# Designing a minibinder against Abitram

The target is the protein Abitram from Apophysomyces, possibly a single domain of it. The site spans helices near its N-terminus, a group of strands and the surrounding loops, and it mixes hydrophobic, polar and charged side chains. The binder is a 68-residue minibinder with three helices. All structures and binding outcomes here are in silico predictions from a model, not measurements.

Target sequence: MTSHEHDYDLVNAKEITKDWDNNPAAFLPRYYTMYHHQQDPIYVRQSPSKVCVVGLLPNHAILEDASSKSEIKVTQKVACGAKVQPNTVICELMAGDQVYPIKAAMHGKLLEVNPRISELLYTRPLDNGFIAVIMSRWEDPETQLKDFIKQ

Starting design: SSEEAKKLLEKAKSAYKEVKEQLSPTDLRSYMLFDVKAKIVRAEELIDDDSDIDKAEKILKDVLKILQ

The predicted pose of the binder on its target:
Amino acid sequence: MTSHEHDYDLVNAKEITKDWDNNPAAFLPRYYTMYHHQQDPIYVRQSPSKVCVVGLLPNHAILEDASSKSEIKVTQKVACGAKVQPNTVICELMAGDQVYPIKAAMHGKLLEVNPRISELLYTRPLDNGFIAVIMSRWEDPETQLKDFIKQ
Amino acid sequence: SSEEAKKLLEKAKSAYKEVKEQLSPTDLRSYMLFDVKAKIVRAEELIDDDSDIDKAEKILKDVLKILQ
Repeated sequence: MTSHEHDYDLVNAKEITKDWDNNPAAFLPRYYTMYHHQQDPIYVRQSPSKVCVVGLLPNHAILEDASSKSEIKVTQKVACGAKVQPNTVICELMAGDQVYPIKAAMHGKLLEVNPRISELLYTRPLDNGFIAVIMSRWEDPETQLKDFIKQ
Repeated sequence: SSEEAKKLLEKAKSAYKEVKEQLSPTDLRSYMLFDVKAKIVRAEELIDDDSDIDKAEKILKDVLKILQ
């Protein structure tokens, strides 16, 4: 039996906001831990509360062939709140004639597909151009993210 | 109590929406809000399952402190 209750008790308001006021530009790399998938060109940023933000590395096919920079259209395939598995296609990105299915790459609950993918993916893939936010069901990142490498 | 927790839940959801709507597209404070969203979802699960109302209230009070 896994319990997620303990994880949320470890990070309170004071710890979340403590350094934010001092250096807000540095919050993301300090608070989230970056992981890269061993095979696929995707990353996960994981918070201490086990929130996982899934995004695309710059060598992803949709980003590498950026010479055309075709408008990205997003089709969400899974409703927010639904459970996902590693091979679940959570959305499809269409750029020109190409369709790129994006998988969750983990078990969890889908909290959000980024409504600003079309605006931000090409210019900010590593931060605000993320793909999706997944609430992790596991407390141990080595178990949850075993196919990933901590950066 | 369950009624107090549900009241806190609605207050937290409202505060979250207000803060989120004010962020610009490049504001990295959105990453703090992902943690807040997860806390709200977890508290809602605890309330809906009637499993640990006191913990749900504790989480929601923490959320409101984060959101001001």

Each candidate is built from the current lead, initially the starting design, and compared with it. Mutations are always in the binder.

## Y31R and R42H

What happens when helix 2 takes Y31R and R42H? Predicted affinity falls sharply. Binder Y31 lies among target F27, L28, Y32 and V53, while binder R42 forms a salt bridge with target E5. The candidate cannot be placed reliably, so its contacts are unknown. Putting a charge in that hydrophobic pocket is a plausible cost, as is weakening the salt bridge.

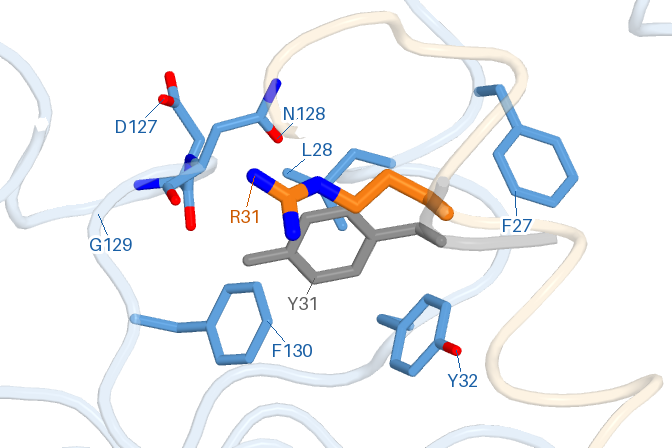
Y31R laid onto the earlier pose near target F27, L28 and Y32, with the old side chain gray, the new one orange and target residues blue. Each close-up shows one of several predicted models, with close polar atoms joined by dashes; only those that persist from model to model count as bonds in the text.

## L28F and I66V

How do L28F in helix 2 and I66V in helix 3 fare? The predicted effect is strongly negative. The phenylalanine lies against target T17 and F27, whereas the leucine met D127. The shorter valine loses target A13 and I16 and only grazes L10. The whole binder shifts, suggesting that the new shapes fit the original arrangement poorly.

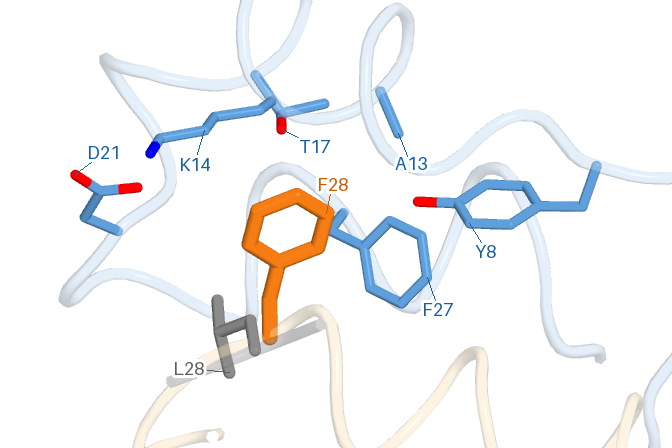
L28F near target T17 and F27, with the old binder laid onto the new pose.

## Y31F and K39E

What do Y31F and K39E do in helix 2? Predicted affinity increases, and this candidate becomes the current lead. Binder F31 gives up tyrosine's hydrogen bond to the backbone of target D127 but stays against L28, Y32 and V53, so the hydroxyl appears dispensable. Position 39 trades a hydrogen bond to the backbone of target V11 for contact with Y8, and binder D35 gains a hydrogen bond to that same tyrosine. Either mutation could be responsible.

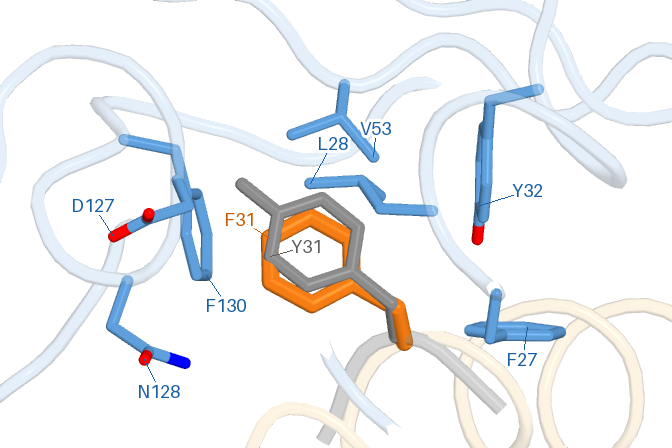
Y31F among target L28, Y32, V53 and F130.

## D35L and E39T

Does helix 2 accept D35L with E39T? The pair is predicted to destabilize the complex severely. In the current lead, binder D35 hydrogen-bonds to target Y8, Y31, S47 and S49, and binder E39 rests on target Y8. No trustworthy arrangement emerges for the candidate. Leucine's side chain cannot form hydrogen bonds, which probably leaves that cluster of hydroxyls unsatisfied.

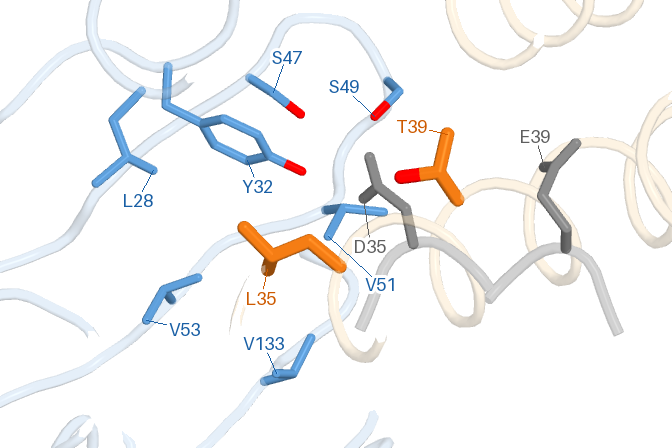
D35L and E39T, with target Y32, S47, S49 and V51.

## K20R and A38G

What follows from K20R in helix 1 and A38G in helix 2? Predicted affinity rises, and both mutations are carried forward. Arginine preserves lysine's salt bridge to target E112. Alanine touched target M135, whereas glycine only skims V51, L111 and M135. The binder's loop gains backbone hydrogen bonds, from L23 and S24 to target R116 and from P25 to target N128. Removing the methyl group may let the binder settle differently, but its effect cannot be separated from the arginine's.

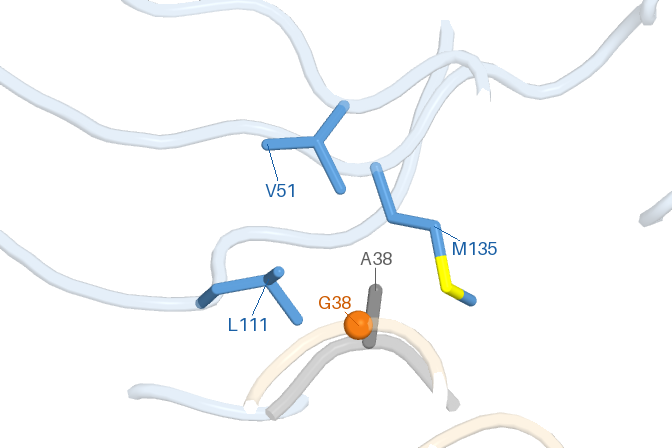
A38G facing target V51, L111 and M135.

## P25Y and D62Y

Consider P25Y in the loop and D62Y in helix 3: how does the complex respond? Predicted affinity decreases greatly. Binder Y25 gains a hydrogen bond to target E112 but loses proline's contacts with E119 and L120. Binder Y62 meets target Y8, replacing an aspartate that sat close to the like charge of target D9. The loop's backbone hydrogen bonds to target R116 disappear, so proline's rigidity may help to position it.

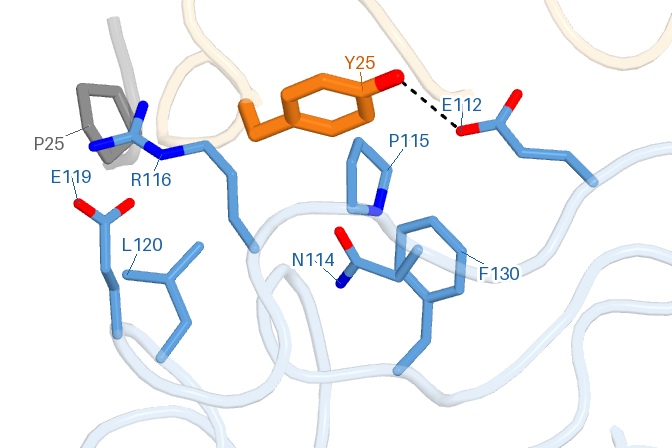
P25Y beside target E112, P115 and R116.

## D35L and K37A

What if D35L is paired with K37A in helix 2? The predicted effect is again strongly negative. Binder L35 makes only glancing contact around target Y8, S47 and S49, and the aspartate's hydrogen bonds are gone. Binder A37 hardly reaches target L111, which the lysine lay against. Both candidates carrying D35L fare badly, pointing toward the aspartate's importance, though neither tests it alone.

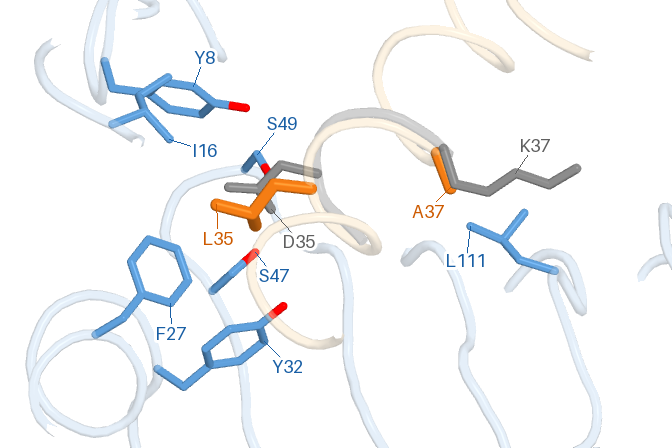
D35L and K37A, with target Y8, S47, S49 and L111.

## L28V and I66Q

Where do L28V and I66Q take the design? Predicted affinity drops steeply. Binder L28 fits against target P24, A25 and D127, but valine meets W20 instead as the binder moves. Binder I66 covers target L10 and K14, while the polar glutamine finds no lasting partner. Both hydrophobic contacts may help hold the binder in register.

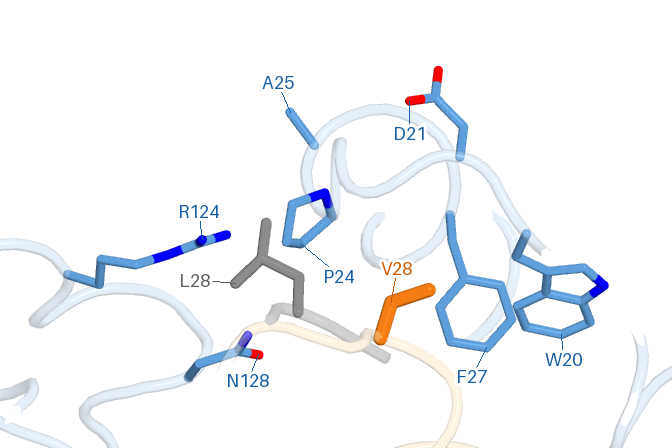
L28V near target W20, P24 and A25.

## R42P and I66L

What is the effect of R42P in helix 2 with I66L in helix 3? The complex is predicted to be much less stable. Binder R42 hydrogen-bonds to target H6 and the backbone of S49, and forms a salt bridge with E139. Proline replaces these with a contact to target W138, and it may also distort the helix. Binder L66 only brushes target L10.

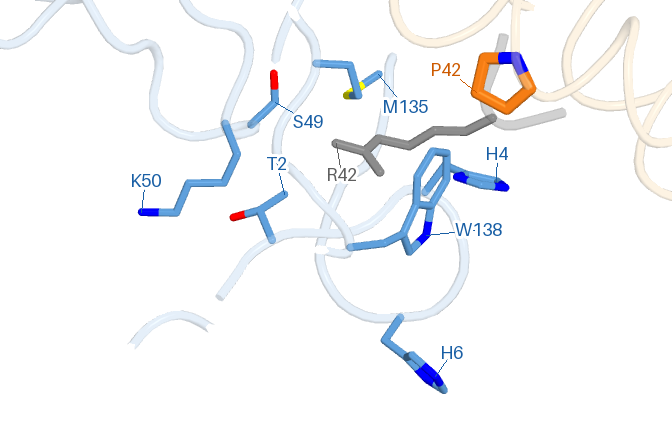
R42P near target H6, S49 and W138.

## L28Y and D35Q

How does helix 2 handle L28Y and D35Q? Predicted affinity falls a long way. Binder Y28 keeps leucine's contacts and adds hydrogen bonds to target R124 and D127. Binder Q35 still bonds to target Y8, but no longer to Y31, S47 or S49, and the loop loses its backbone bonds to target R116. Polarity alone seems insufficient at position 35, where aspartate's length and charge may both matter.

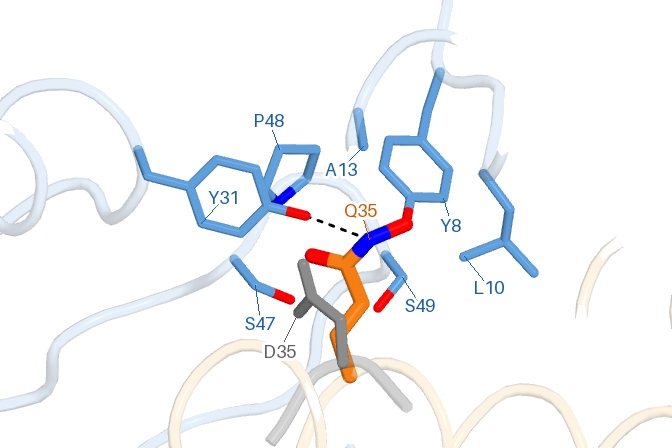
D35Q among target Y8, Y31, S47 and S49.

## L23E and F34M

What comes of L23E in the loop and F34M in helix 2? Predicted affinity decreases. Position 23 keeps its backbone hydrogen bond to target R116, and methionine touches the same target residues as phenylalanine: V53, F130 and V133. Polar contacts are both gained and lost elsewhere, leaving no clear explanation. A flexible methionine may suit this hydrophobic patch less well than a rigid ring.

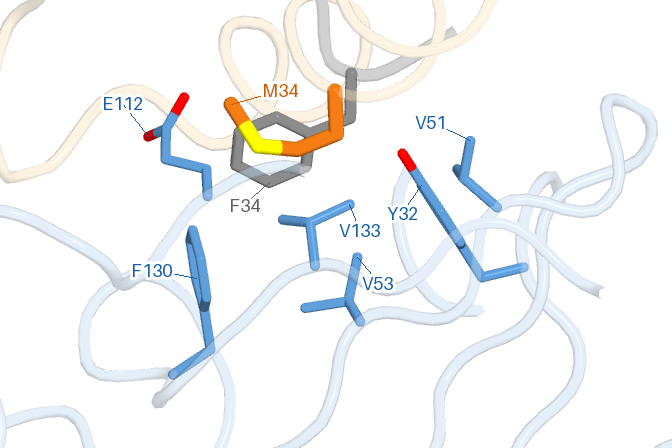
F34M against target V53, F130 and V133.

## L28P and I66L

And L28P together with I66L? The predicted effect is negative. Binder P28 retains target P24 and A25 but loses D127, and nearby binder T26 and S30 lose hydrogen bonds to target N128. Binder L66 keeps isoleucine's contacts with target L10 and K14. Proline is often tolerated at the start of a helix, which may explain why this loss is smaller than with the other replacements at position 28.

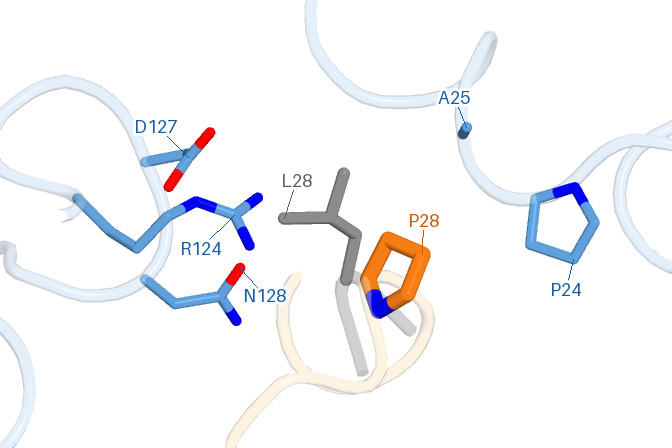
L28P near target P24, A25 and D127.

## E45Q and D62E

How much do E45Q in helix 2 and D62E in helix 3 matter? They are predicted to destabilize the complex greatly. Neutral glutamine loses the salt bridge from binder E45 to target K109, a likely cost. Position 62 keeps its charge but moves from target V11 and D9 to L10, and several contacts near the start of helix 2 also change.

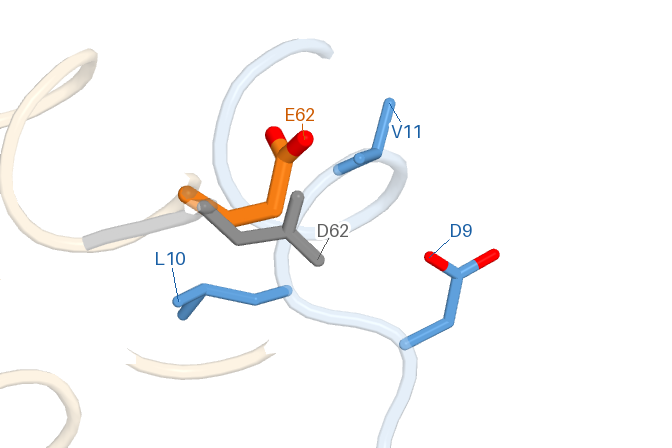
D62E beside target D9, L10 and V11.

## L28Y and D35K

What happens when L28Y comes with D35K? Predicted affinity falls heavily. The model finds no dependable placement, so new contacts cannot be read. Binder L28 normally rests on target P24, A25 and D127. Lysine at position 35 is long and positive, and it cannot accept hydrogen bonds from the target's hydroxyls as aspartate can, which makes it a likely contributor.

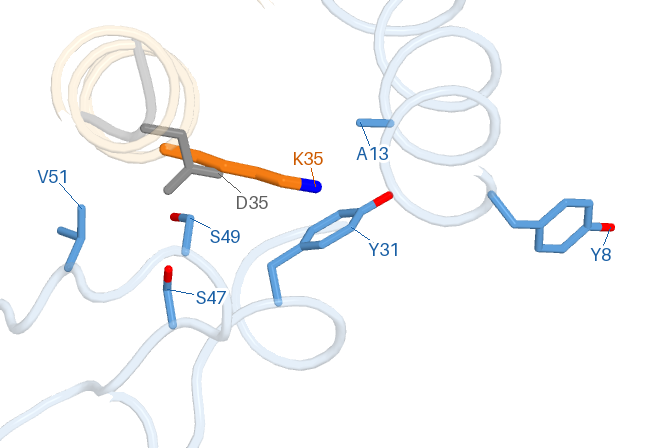
D35K near target Y8, Y31, S47 and S49.

## M32F and K37H

What do M32F and K37H bring to helix 2? They are predicted to stabilize the complex, and the candidate becomes the current lead. Methionine lay against target D21, P24 and F27, whereas phenylalanine sits among L10, A13, K14, F27 and Y31, a largely hydrophobic surface suited to a ring. Binder H37 keeps lysine's contact with target L111 and adds a hydrogen bond to E112, as does binder Y16. Either mutation, or both, could account for the gain.

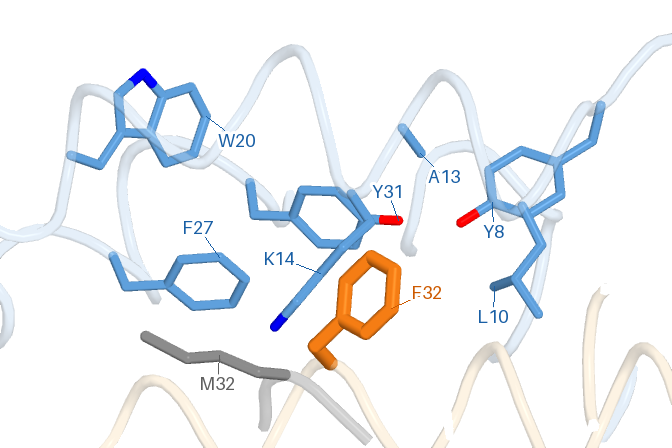
M32F among target L10, A13, K14, F27 and Y31.

## E39K and E45D

How does the design respond to E39K and E45D in helix 2? Predicted affinity decreases sharply. Binder E39 hydrogen-bonds to target H6 and touches Y8, while lysine meets L10 instead. The shorter D45 keeps the salt bridge to target K109, and binder Y16 loses its bond to target E112. The charge reversal is the more obvious suspect, although shortening position 45 could also tug on the helix.

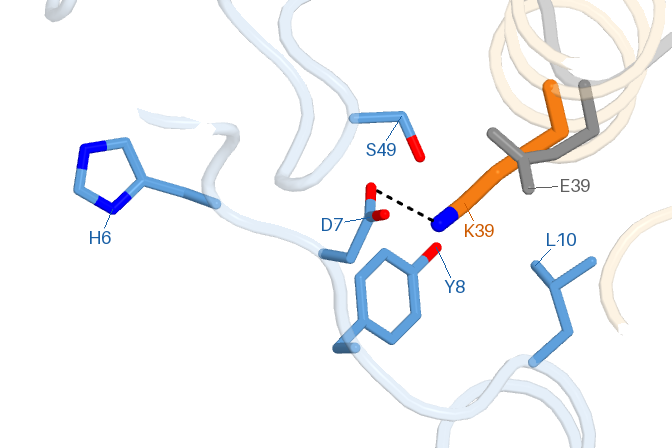
E39K near target H6, Y8 and L10.

## F31L and E39R

What do F31L and E39R do in the same helix? The predicted effect is large and negative. Binder L31 keeps target L28 and F130 but no longer reaches V53, D127 or N128, suggesting an underfilled pocket. Binder R39 lies against target S49, without glutamate's contacts to H6 and Y8. Either loss could contribute.

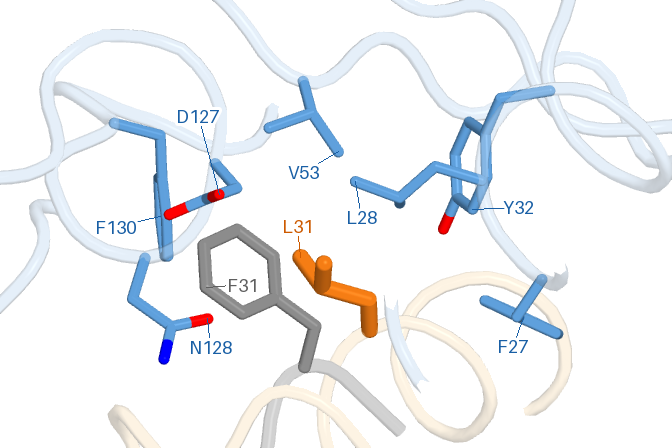
F31L among target L28, Y32, V53 and F130.

## What this target wants from a binder

The best design carries K20R, Y31F, M32F, K37H, A38G and K39E. Its predicted affinity is far higher than the starting design's, and its interface is modelled with confidence.

Final design: SSEEAKKLLEKAKSAYKEVREQLSPTDLRSFFLFDVHGEIVRAEELIDDDSDIDKAEKILKDVLKILQ

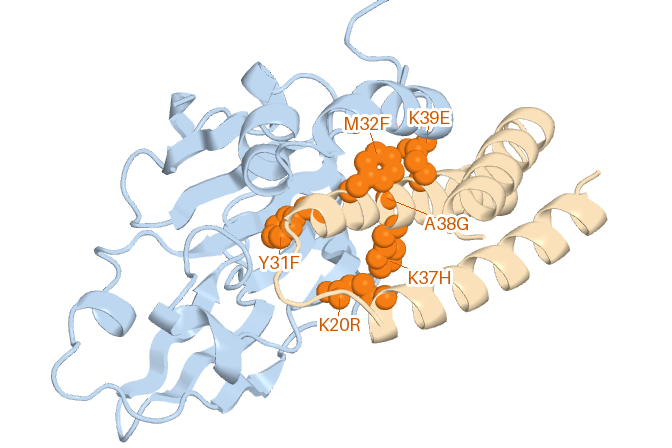
The final complex, with the target pale blue, the binder pale orange and side chains that differ from the start shown as orange spheres.

Mutations come in pairs throughout, so preferences at single positions are inferences. The predictions favor an interface carried by binder helix 2, with an aromatic center: F31 in the pocket formed by target L28, Y32 and V53, F32 against target L10 and F27, and F34 on target V53, F130 and V133. Beside these rings they favor the short, negative D35, which bonds to target Y8, Y31, S47 and S49.

Around that center, the favored binder has R20 and H37 for target E112, E39 for target H6, R42 for target E139 and E45 for target K109. Glycine fits at binder position 38, while P25, L28 and I66 appear to steady the edges.

The predictions argue against a charged or smaller side chain at binder position 31, a hydrophobic or longer one at 35, a positive one at 39, and proline at 42. They also discourage replacing binder L28, even with a residue that adds hydrogen bonds.